The target is a cyclic nucleotide-binding domain-containing protein from Gammaproteobacteria.

Target sequence: MRRIDKINKLKLAEILNRLTFFAKFSIEQREVLLSAIDSFYFCKKGFPVQEEGELSTQFYLILSGTLVISKSGSDKVLGKVKAGEFIGEGSFIGIRAKSATARAEEDVIVMAIERLELDKLPSTIREKFKDAIIEGMAKRIVYLSDIIQKA

Starting nanobody, numbered sequentially along the chain: QVQLQESGGGLVQAGGSLRLSCTASGRTFDIDIMGWFRQAPGKDREFVAAIRMSGNESDNAGSVKGRFTISRDNAKNTVYLQMNSLKPEDTAVYYCAALAKPRYDPRPRLQYWGQGTQVTVSS

Structure prediction before any mutation:
């Protein structure tokens, strides 16, 4: 991935307006959030956003594009992660190695998030962000539980 | 650059204990996290434990939870892995790893590896 040193503010605003995640935040709250979390990466089609076994403390919100999930040594697609979704959010809970490789199926933009960056936010904004992560995890648990029961 | 040197490996009977050490040298102020991986014969390398070099954050893999404890001594740029209640399944080469601090760098964060130390647990 390549770090985006200066993201066009108008393009960023357009991207954020399309994501339901950010609909929970006022314009002022988005500005505060983005002043605290100012790490954006471009990933060209075919390149990984994260690799299995990578020791990491960052996780990602996909702002644009789609990632394909796989395990090392396999070309088999285990799933996809789209704009508005998180990848690697296990790092929100603690330090760990990434469990799978996430590769760009098209050009992808991500916001990289360190858990400690959230601790610097005003509590109202931090709790909205944490609530969104918890909601995404809960939806994933329901989805996976449904798959297991149908197997 | 950063160099990692492991020590403390060896042969121990099941139920025994060992303490591994990993000392970092070079540009150590750039290190954010240090940790341990292991690789048993014929298996993939797996995560064991990691600790952030500032603050109180650490984590263990589920397979070693309650038996292994990671700790640090920042004055010595060293992390320790206290391994208790060792099992034959813990036999592996143990590698120290370090993750660099997030930087204004167009590349992903740098991850450093030690040479490894053998731990053998006899039944």
């Amino acid at each position: 991935m390549r770090r985006i040193d200066k993201i066009n503010k108008l393009k960023l605003a357009e991207i954020l307006n399309r994501l339901t995640f950010f609909a929970k935040f006022s314009i002022e709250q988005r500005e505060v959030l983005l002043s605290a979390i100012d790490s954006f990466y471009f990933c060209k089609k075919g390149f990984p956003v994260q690799e299995e076994g990578e020791l990491s403390t960052q996780f990602y919100l996909i702002l644009s594009g789609t990632l394909v999930i796989s395990k090392s040594g396999s070309d088999k697609v285990l799933g996809k992660v789209k704009a508005g979704e998180f990848i690697g959010e296990g790092s929100f809970i603690g330090i760990r190695a990434k469990s799978a490789t996430a590769r760009a199926e098209e050009d992808v933009i991500v916001m990289a998030i360190e858990r400690l960056e959230l601790d610097k936010l005003p509590s109202t904004i931090r709790e909205k962000f944490k609530d969104a992560i918890i909601e995404g995890m809960a939806k994933r648990i329901v989805y996976l539980s449904d798959i297991i029961q149908k197997a | 650059q950063v160099q990692l040197q492991e020590s403390g490996g060896g042969l121990v009977q099941a139920g025994g204990s060992l303490r591994l050490s990993c000392t970092a040298s070079g540009r150590t102020f750039d290190i954010d996290i240090m940790g341990w991986f292991r690789q048993a014969p014929g298996k993939d390398r797996e995560f064991v434990a990691a600790i952030r070099m500032s603050g109180n954050e650490s984590d263990n893999a589920g397979s070693v939870k309650g038996r292994f404890t990671i700790s640090r001594d920042n004055a010595k740029n060293t992390v320790y892995l206290q391994m208790n209640s060792l099992k034959p399944e813990d036999t592996a080469v143990y590698y120290c790893a370090a993750l660099a601090k997030p930087r204004y760098d167009p590349r992903p964060r740098l991850q450093y590896w030690g040479q490894g130390t053998q731990v053998t647990v006899s039944s």

The structures, and the effect of every mutation, were inferred from a prediction model rather than measured.

## Round 1

We began with Arg52Tyr in the binder's CDR2, plus Asp105Gly and Arg107Lys in CDR3. Predicted affinity fell. The mutations traded a positive charge for an aromatic ring, removed an acid and swapped one basic side chain for another. Neither the starting design nor the variant had a reliable placement on the target, so contacts could not explain the loss. We kept the starting design.

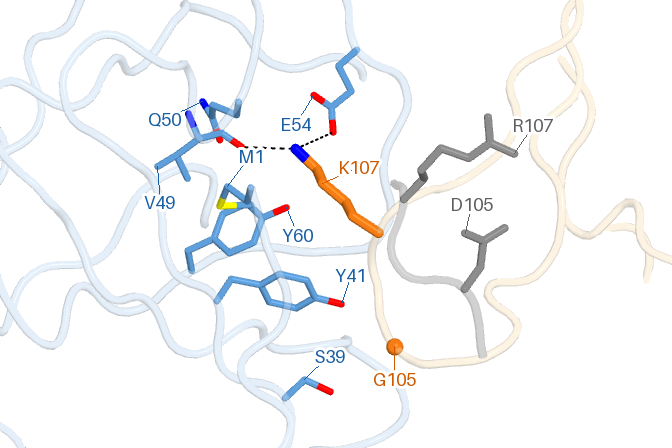
Arg107Lys and Asp105Gly near target Met1, Tyr41 and Gln50, with old side chains in gray, new ones in orange and target residues in blue. Throughout, dashed lines are the polar contacts of just the one model drawn; the discussion ignores those that don't recur across predictions.

## Round 2

Next came Arg52Gly in CDR2, with Arg109Thr and Gln111Asn in CDR3, and the variant ranked worse than the start. All three side chains became shorter, and two positive charges disappeared. The binder's position remained uncertain, leaving no way to tell whether reach or charge had mattered.

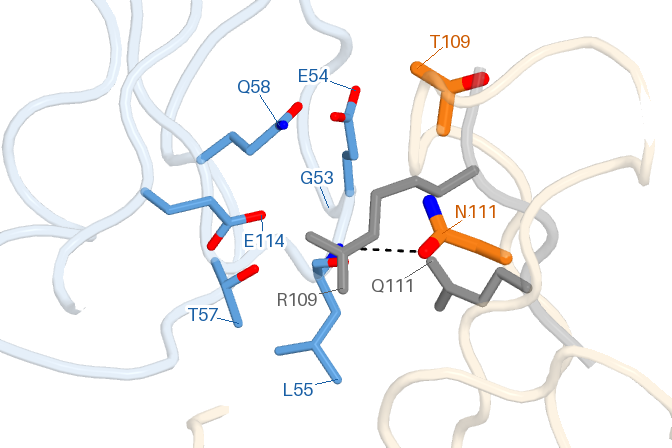
Gln111Asn and Arg109Thr near target Gly53, Glu54, Leu55 and Gln58.

## Round 3

Asp32Lys in CDR1 was paired with Arg52Tyr in CDR2. Computed binding went down. This reversed a charge in one loop and put a neutral ring in the other, but again the model offered no dependable complex to interpret.

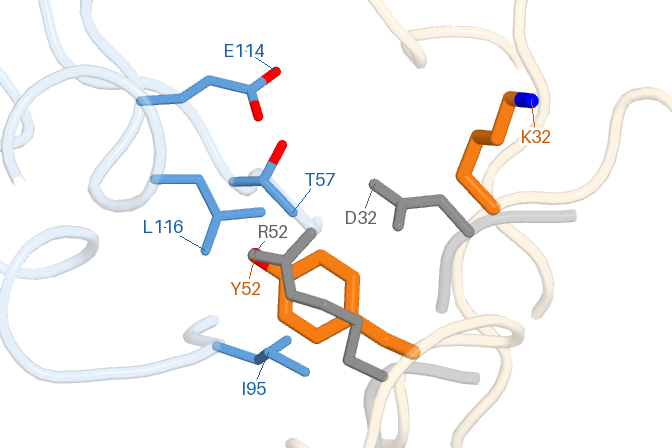
Arg52Tyr and Asp32Lys near target Thr57, Ile95, Glu114 and Leu116.

## Round 4

With Asp32Gly in CDR1, Ala50Leu in CDR2 and Tyr104Ile in CDR3, predicted affinity fell. An acid was removed, a small side chain grew, and a ring became a branched aliphatic group. None of this produced a clear binding mode, and the cause of the decline stayed unknown.

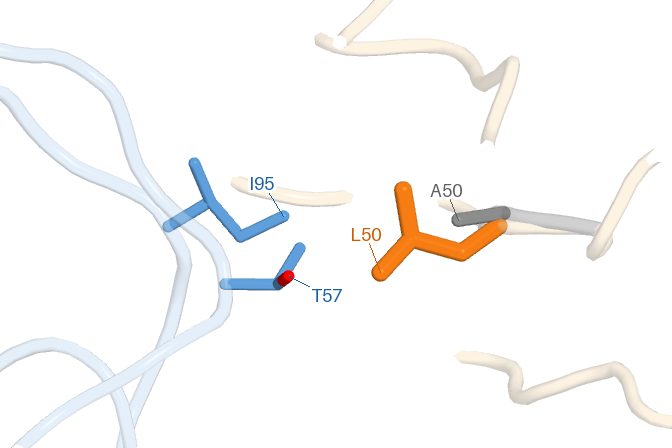
Ala50Leu near target Thr57 and Ile95.

## Round 5

Two neighbouring CDR3 mutations, Tyr104His and Asp105Trp, ranked worse than the start. They put a smaller, more polar ring beside a very large one. There were no trustworthy contacts before or after, and the starting sequence remained the best design so far.

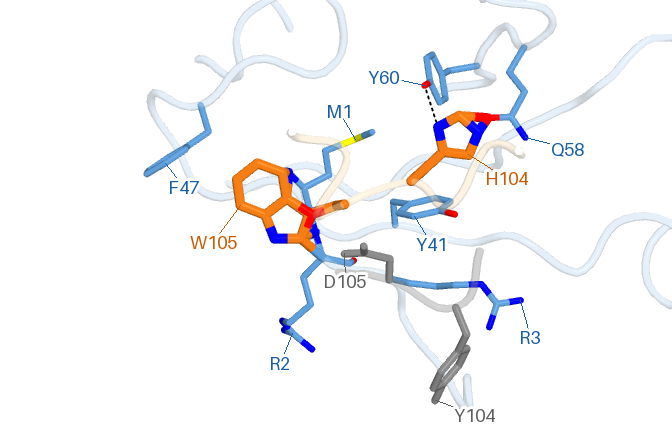
Asp105Trp and Tyr104His near target Met1, Arg2, Arg3 and Tyr41.

## Round 6

Ile33Val in CDR1 and Pro106Ser in CDR3 left computed binding about level. This time, though, the model did settle on a placement. Binder Val33 rested against target Leu55 and Ile95, a natural match of hydrophobic side chains, while binder Ser106 lay against target Arg2. Replacing proline may have freed the loop to approach the target's N-terminus. With no gain in ranking, neither mutation was kept.

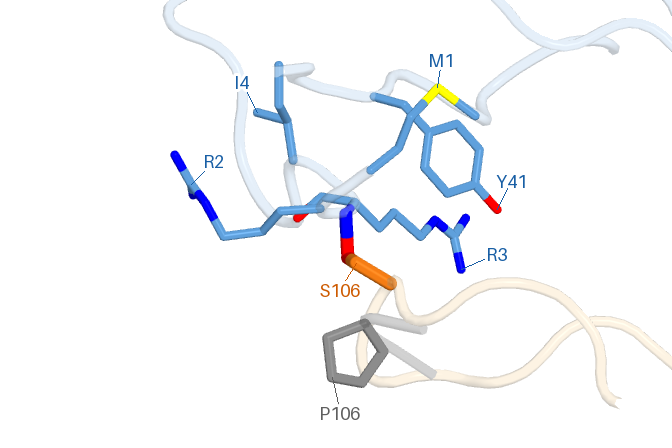
Pro106Ser near target Met1, Arg2 and Arg3.

## Round 7

We then tested Phe29Ser in CDR1 with Pro106Tyr in CDR3. Predicted affinity rose sharply. The binder now had a defined position, where the starting design had none, yet the mutated residues did little there. Ser29 made no consistent contact, and Tyr106 only grazed target Met1.

The benefit may therefore have come through loop shape. Proline restricts the backbone, and a phenylalanine in CDR1 often helps set that loop's fold. Replacing Pro106 was evidently not sufficient in itself, since the serine variant had gained nothing, and we could not divide the credit. Both mutations were carried forward.

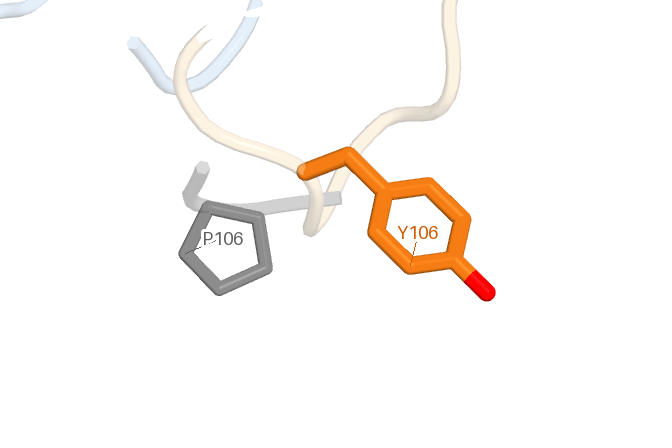
Pro106Tyr, with no target residue close enough to be drawn.

## Round 8

Onto that design went Arg52Lys in CDR2, and Pro102Asp and Asp105Gly in CDR3. Computed binding went up. Binder Arg52 had formed a hydrogen bond with target Thr57, whereas lysine only brushed Thr57 and Ile95. Binder Pro102 and Asp105 had made no steady contacts. Now Asp102 lightly touched target Tyr41, and Gly105 formed a main-chain hydrogen bond with the backbone of target Arg3.

Elsewhere in CDR3, Pro108 gained contact with target Gln50, while Tyr104 lost its contact with target Arg3. Glycine's flexibility plausibly helped the loop lie along the target's N-terminus. However, Asp105Gly had also been in the unsuccessful round 1 variant, so any benefit probably depended on its surroundings. All three mutations joined the best design so far.

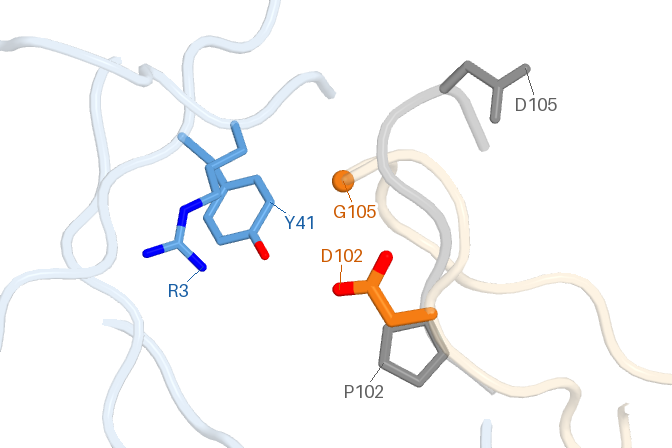
Asp105Gly and Pro102Asp near target Arg3 and Tyr41.

## Round 9

Asp32Lys in CDR1, combined with Leu99Val in CDR3, ranked far worse than the best design so far. Binder Asp32 had no regular partner on the target, but Leu99 had packed against target Leu55. After the mutations, the model could no longer place the binder reliably. A shorter valine may have filled that hydrophobic contact less well, or the charge reversal may have disturbed CDR1. We discarded the pair.

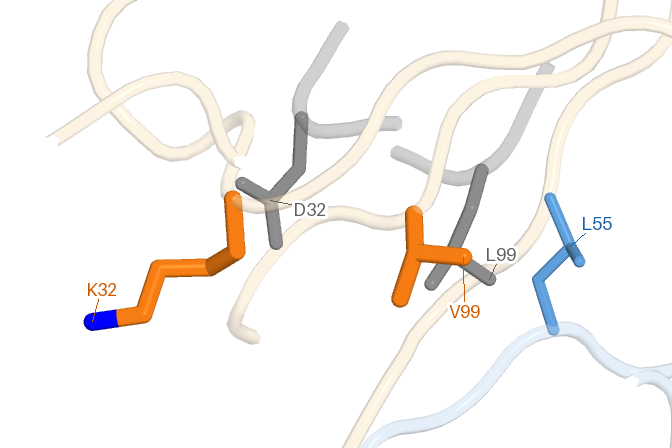
Leu99Val and Asp32Lys, with target Leu55.

## Round 10

Asp32Lys in CDR1 was next joined by Lys52Tyr in CDR2, and predicted affinity fell steeply. Locally, the changes looked attractive. Binder Lys32 formed a salt bridge with target Glu114, where aspartate had made no lasting contact. Binder Tyr52 packed against target Thr57, Ile95 and Leu116, where lysine had only skimmed the first two.

The rest of the interface shifted, however. Binder Ile33 picked up target Thr57, and binder Pro108 picked up target Met1 and Tyr41. Meanwhile, binder Phe37 lost target Gly53, binder Asp59 lost target Gly94, and binder Arg107 stopped packing on target Met1. The new contacts may have come at the expense of the overall fit, and the mutations were dropped.

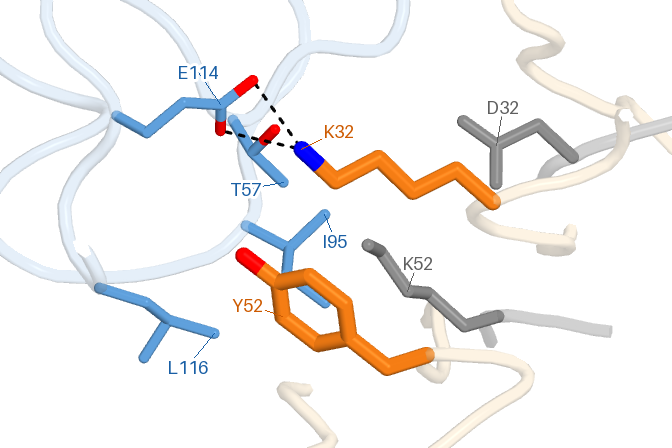
Lys52Tyr and Asp32Lys near target Thr57, Ile95, Glu114 and Leu116.

## Round 11

Here Asp32Lys and Lys52Tyr were accompanied by Met53Trp in CDR2. Computed binding went down a long way from the best design so far. Of the original binder residues, only Lys52 had touched the target, and only lightly. The variant had no dependable placement. Adjacent large rings may have crowded CDR2, but the other two mutations had already fared badly without tryptophan, so it could not be singled out.

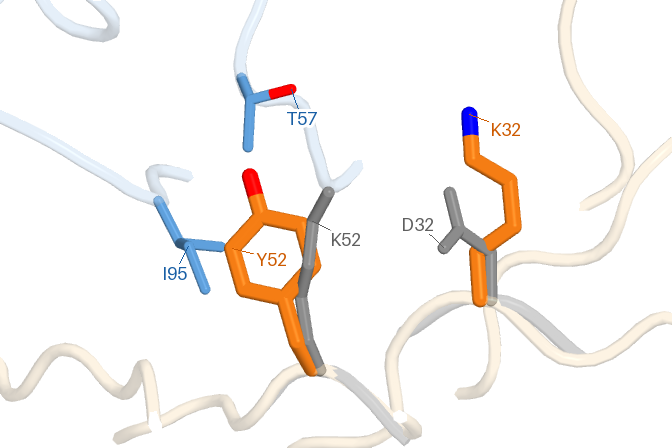
Lys52Tyr and Asp32Lys near target Thr57 and Ile95.

## Round 12

Three CDR3 mutations, Gly105Trp, Tyr106Trp and Gln111Tyr, ranked far worse. Before them, binder Gly105 had bonded to the backbone of target Arg3, and binder Tyr106 had rested on target Arg2. Binder Gln111 had hydrogen-bonded to the backbone of target Gly53 and Leu55 while lying against Glu54 and Leu55.

Afterwards, the binder docked differently. Its Trp105 lay on target Lys9, Leu12, Ala13 and Leu16. Its Trp106 made a backbone hydrogen bond to target Asn17 and touched Glu31 and Leu34, and its Tyr111 met target Ala13, Glu14 and Asn17. The large rings found another surface, but apparently this did not make up for the precise hydrogen bonds of glycine and glutamine. None was kept.

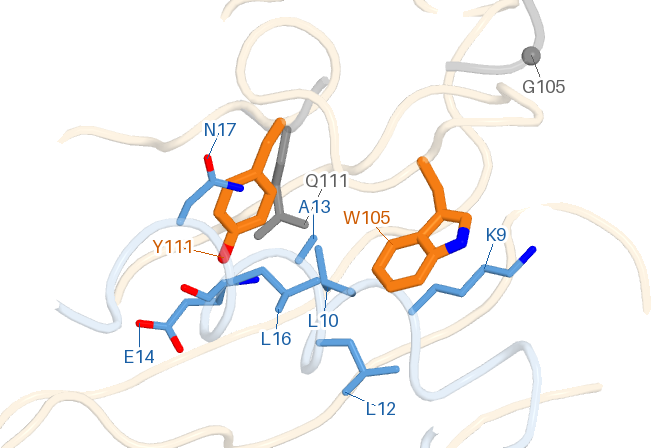
Gly105Trp and Gln111Tyr near target Lys9, Leu12, Ala13, Glu14, Leu16 and Asn17.

## Round 13

With Lys52Tyr in CDR2 and Arg107Lys in CDR3, predicted affinity fell heavily. Binder Lys52 had been marginal, but Arg107 had paired its backbone with that of target Met1, packed against Met1 and Tyr41, and hydrogen-bonded to Tyr41 and Gln58. The variant lost any clear position on the target.

Lysine keeps the charge but lacks arginine's flat guanidinium group, which can both stack and donate hydrogen bonds in several directions. That was a plausible cause, although Tyr52 had accompanied other large losses too. The best design so far stood.

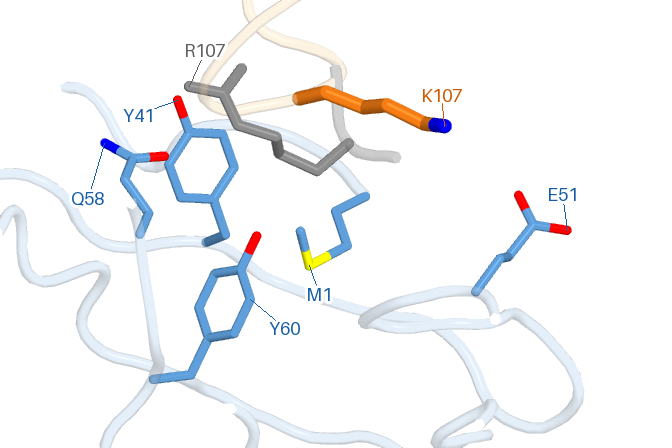
Arg107Lys near target Met1, Tyr41 and Gln58.

## Round 14

Lys52Tyr and Gly55Val, both in CDR2, sent computed binding far down. Binder Lys52 had been at the edge of target Thr57 and Ile95, while Gly55 had no stable contact. The variant could not be docked with confidence, so contacts offered little explanation. Valine may have resisted a turn that glycine allowed, or tyrosine may have been too bulky. Neither was retained.

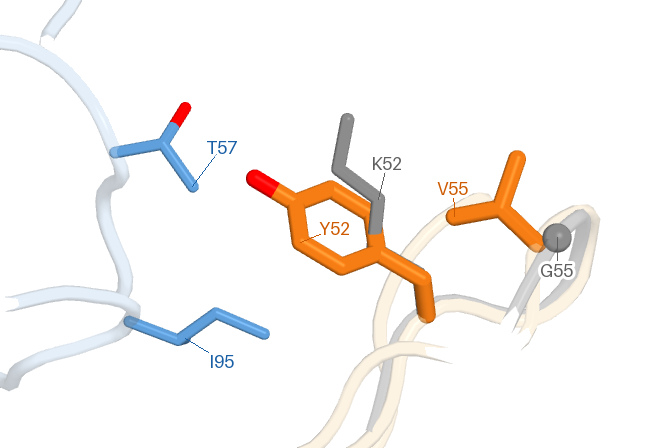
Lys52Tyr and Gly55Val near target Thr57 and Ile95.

## Round 15

Ile33Val in CDR1, with Leu99Val and Tyr106Asp in CDR3, ranked far worse than the best design so far. Binder Ile33 had spanned target Leu55 and Ile95, but valine reached only Leu55. Binder Val99 still touched target Leu55, as leucine had. Binder Asp106 merely grazed target Met1 and Arg2, where tyrosine had packed against Arg2, and it formed no salt bridge despite the opposite charge.

The backbone bond from binder Gly105 to target Arg3 also vanished, as did the contacts of binder Asp59 with target Gly94 and binder Pro108 with target Gln50. Shrinking several side chains together seems to have loosened the fit. Ile33Val had been tolerated in round 6, in a different sequence, so it could not simply take the blame.

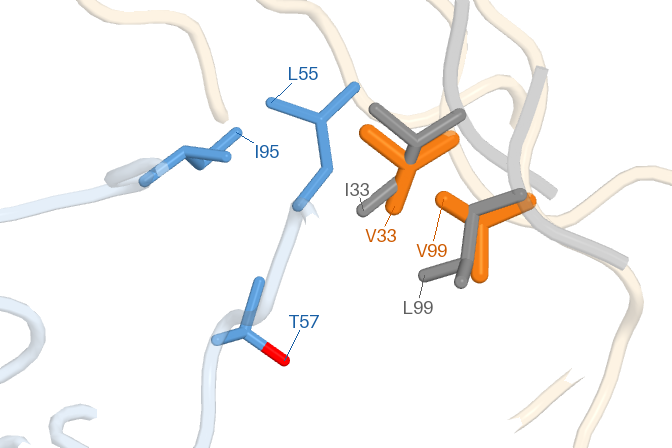
Ile33Val and Leu99Val near target Leu55, Thr57 and Ile95.

## What the predictions favor

The best design overall came from round 8 and carried Phe29Ser, Arg52Lys, Pro102Asp, Asp105Gly and Pro106Tyr. It ranked far better than the start, with a moderately confident predicted interface.

Final sequence: QVQLQESGGGLVQAGGSLRLSCTASGRTSDIDIMGWFRQAPGKDREFVAAIKMSGNESDNAGSVKGRFTISRDNAKNTVYLQMNSLKPEDTAVYYCAALAKDRYGYRPRLQYWGQGTQVTVSS

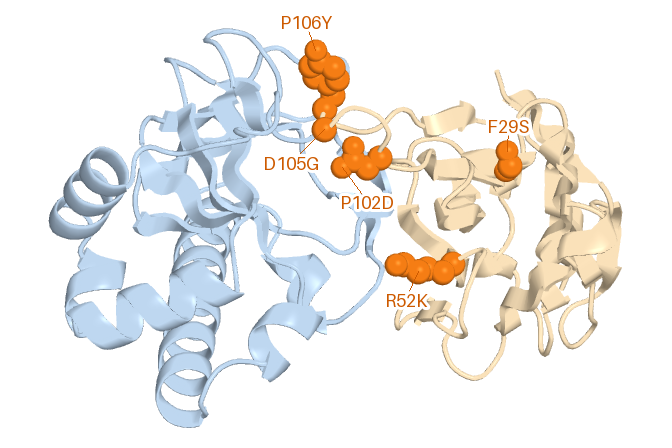
The final complex, with the target in pale blue, the binder in pale orange and side chains that differ from the start as orange spheres.

The predictions favor hydrophobic cover over target Leu55, Ile95 and Ala97. Binder Ile33, Leu99 and the framework residues Phe37 and Phe47 surrounded Leu55. The two phenylalanines also reached Ala97, while binder Ile33 and Ala50 met Ile95. At the rim, an acid suited binder position 59, where aspartate formed a salt bridge with target Arg96 and a hydrogen bond to the backbone of target Ile95.

They also favor a CDR3 that follows the target's N-terminus. That meant glycine at 105 for the backbone bond to target Arg3, tyrosine at 106 against target Arg2, and arginine at 107 to engage target Met1, Tyr41 and Gln58. Binder Pro108 fitted against target Pro48, Gln50 and Glu51, and the amide of binder Gln111 suited the exposed backbone of target Gly53 and Leu55.

The changes to avoid on the binder appear to be tyrosine at 52, lysine at 32 or 107, tryptophan at 105 and valine at 99. Each appeared only in variants that ranked worse, although always alongside other mutations. Overall, the predictions favor preserving the hydrophobic patch and the backbone hydrogen bonds over adding large rings or an extra salt bridge.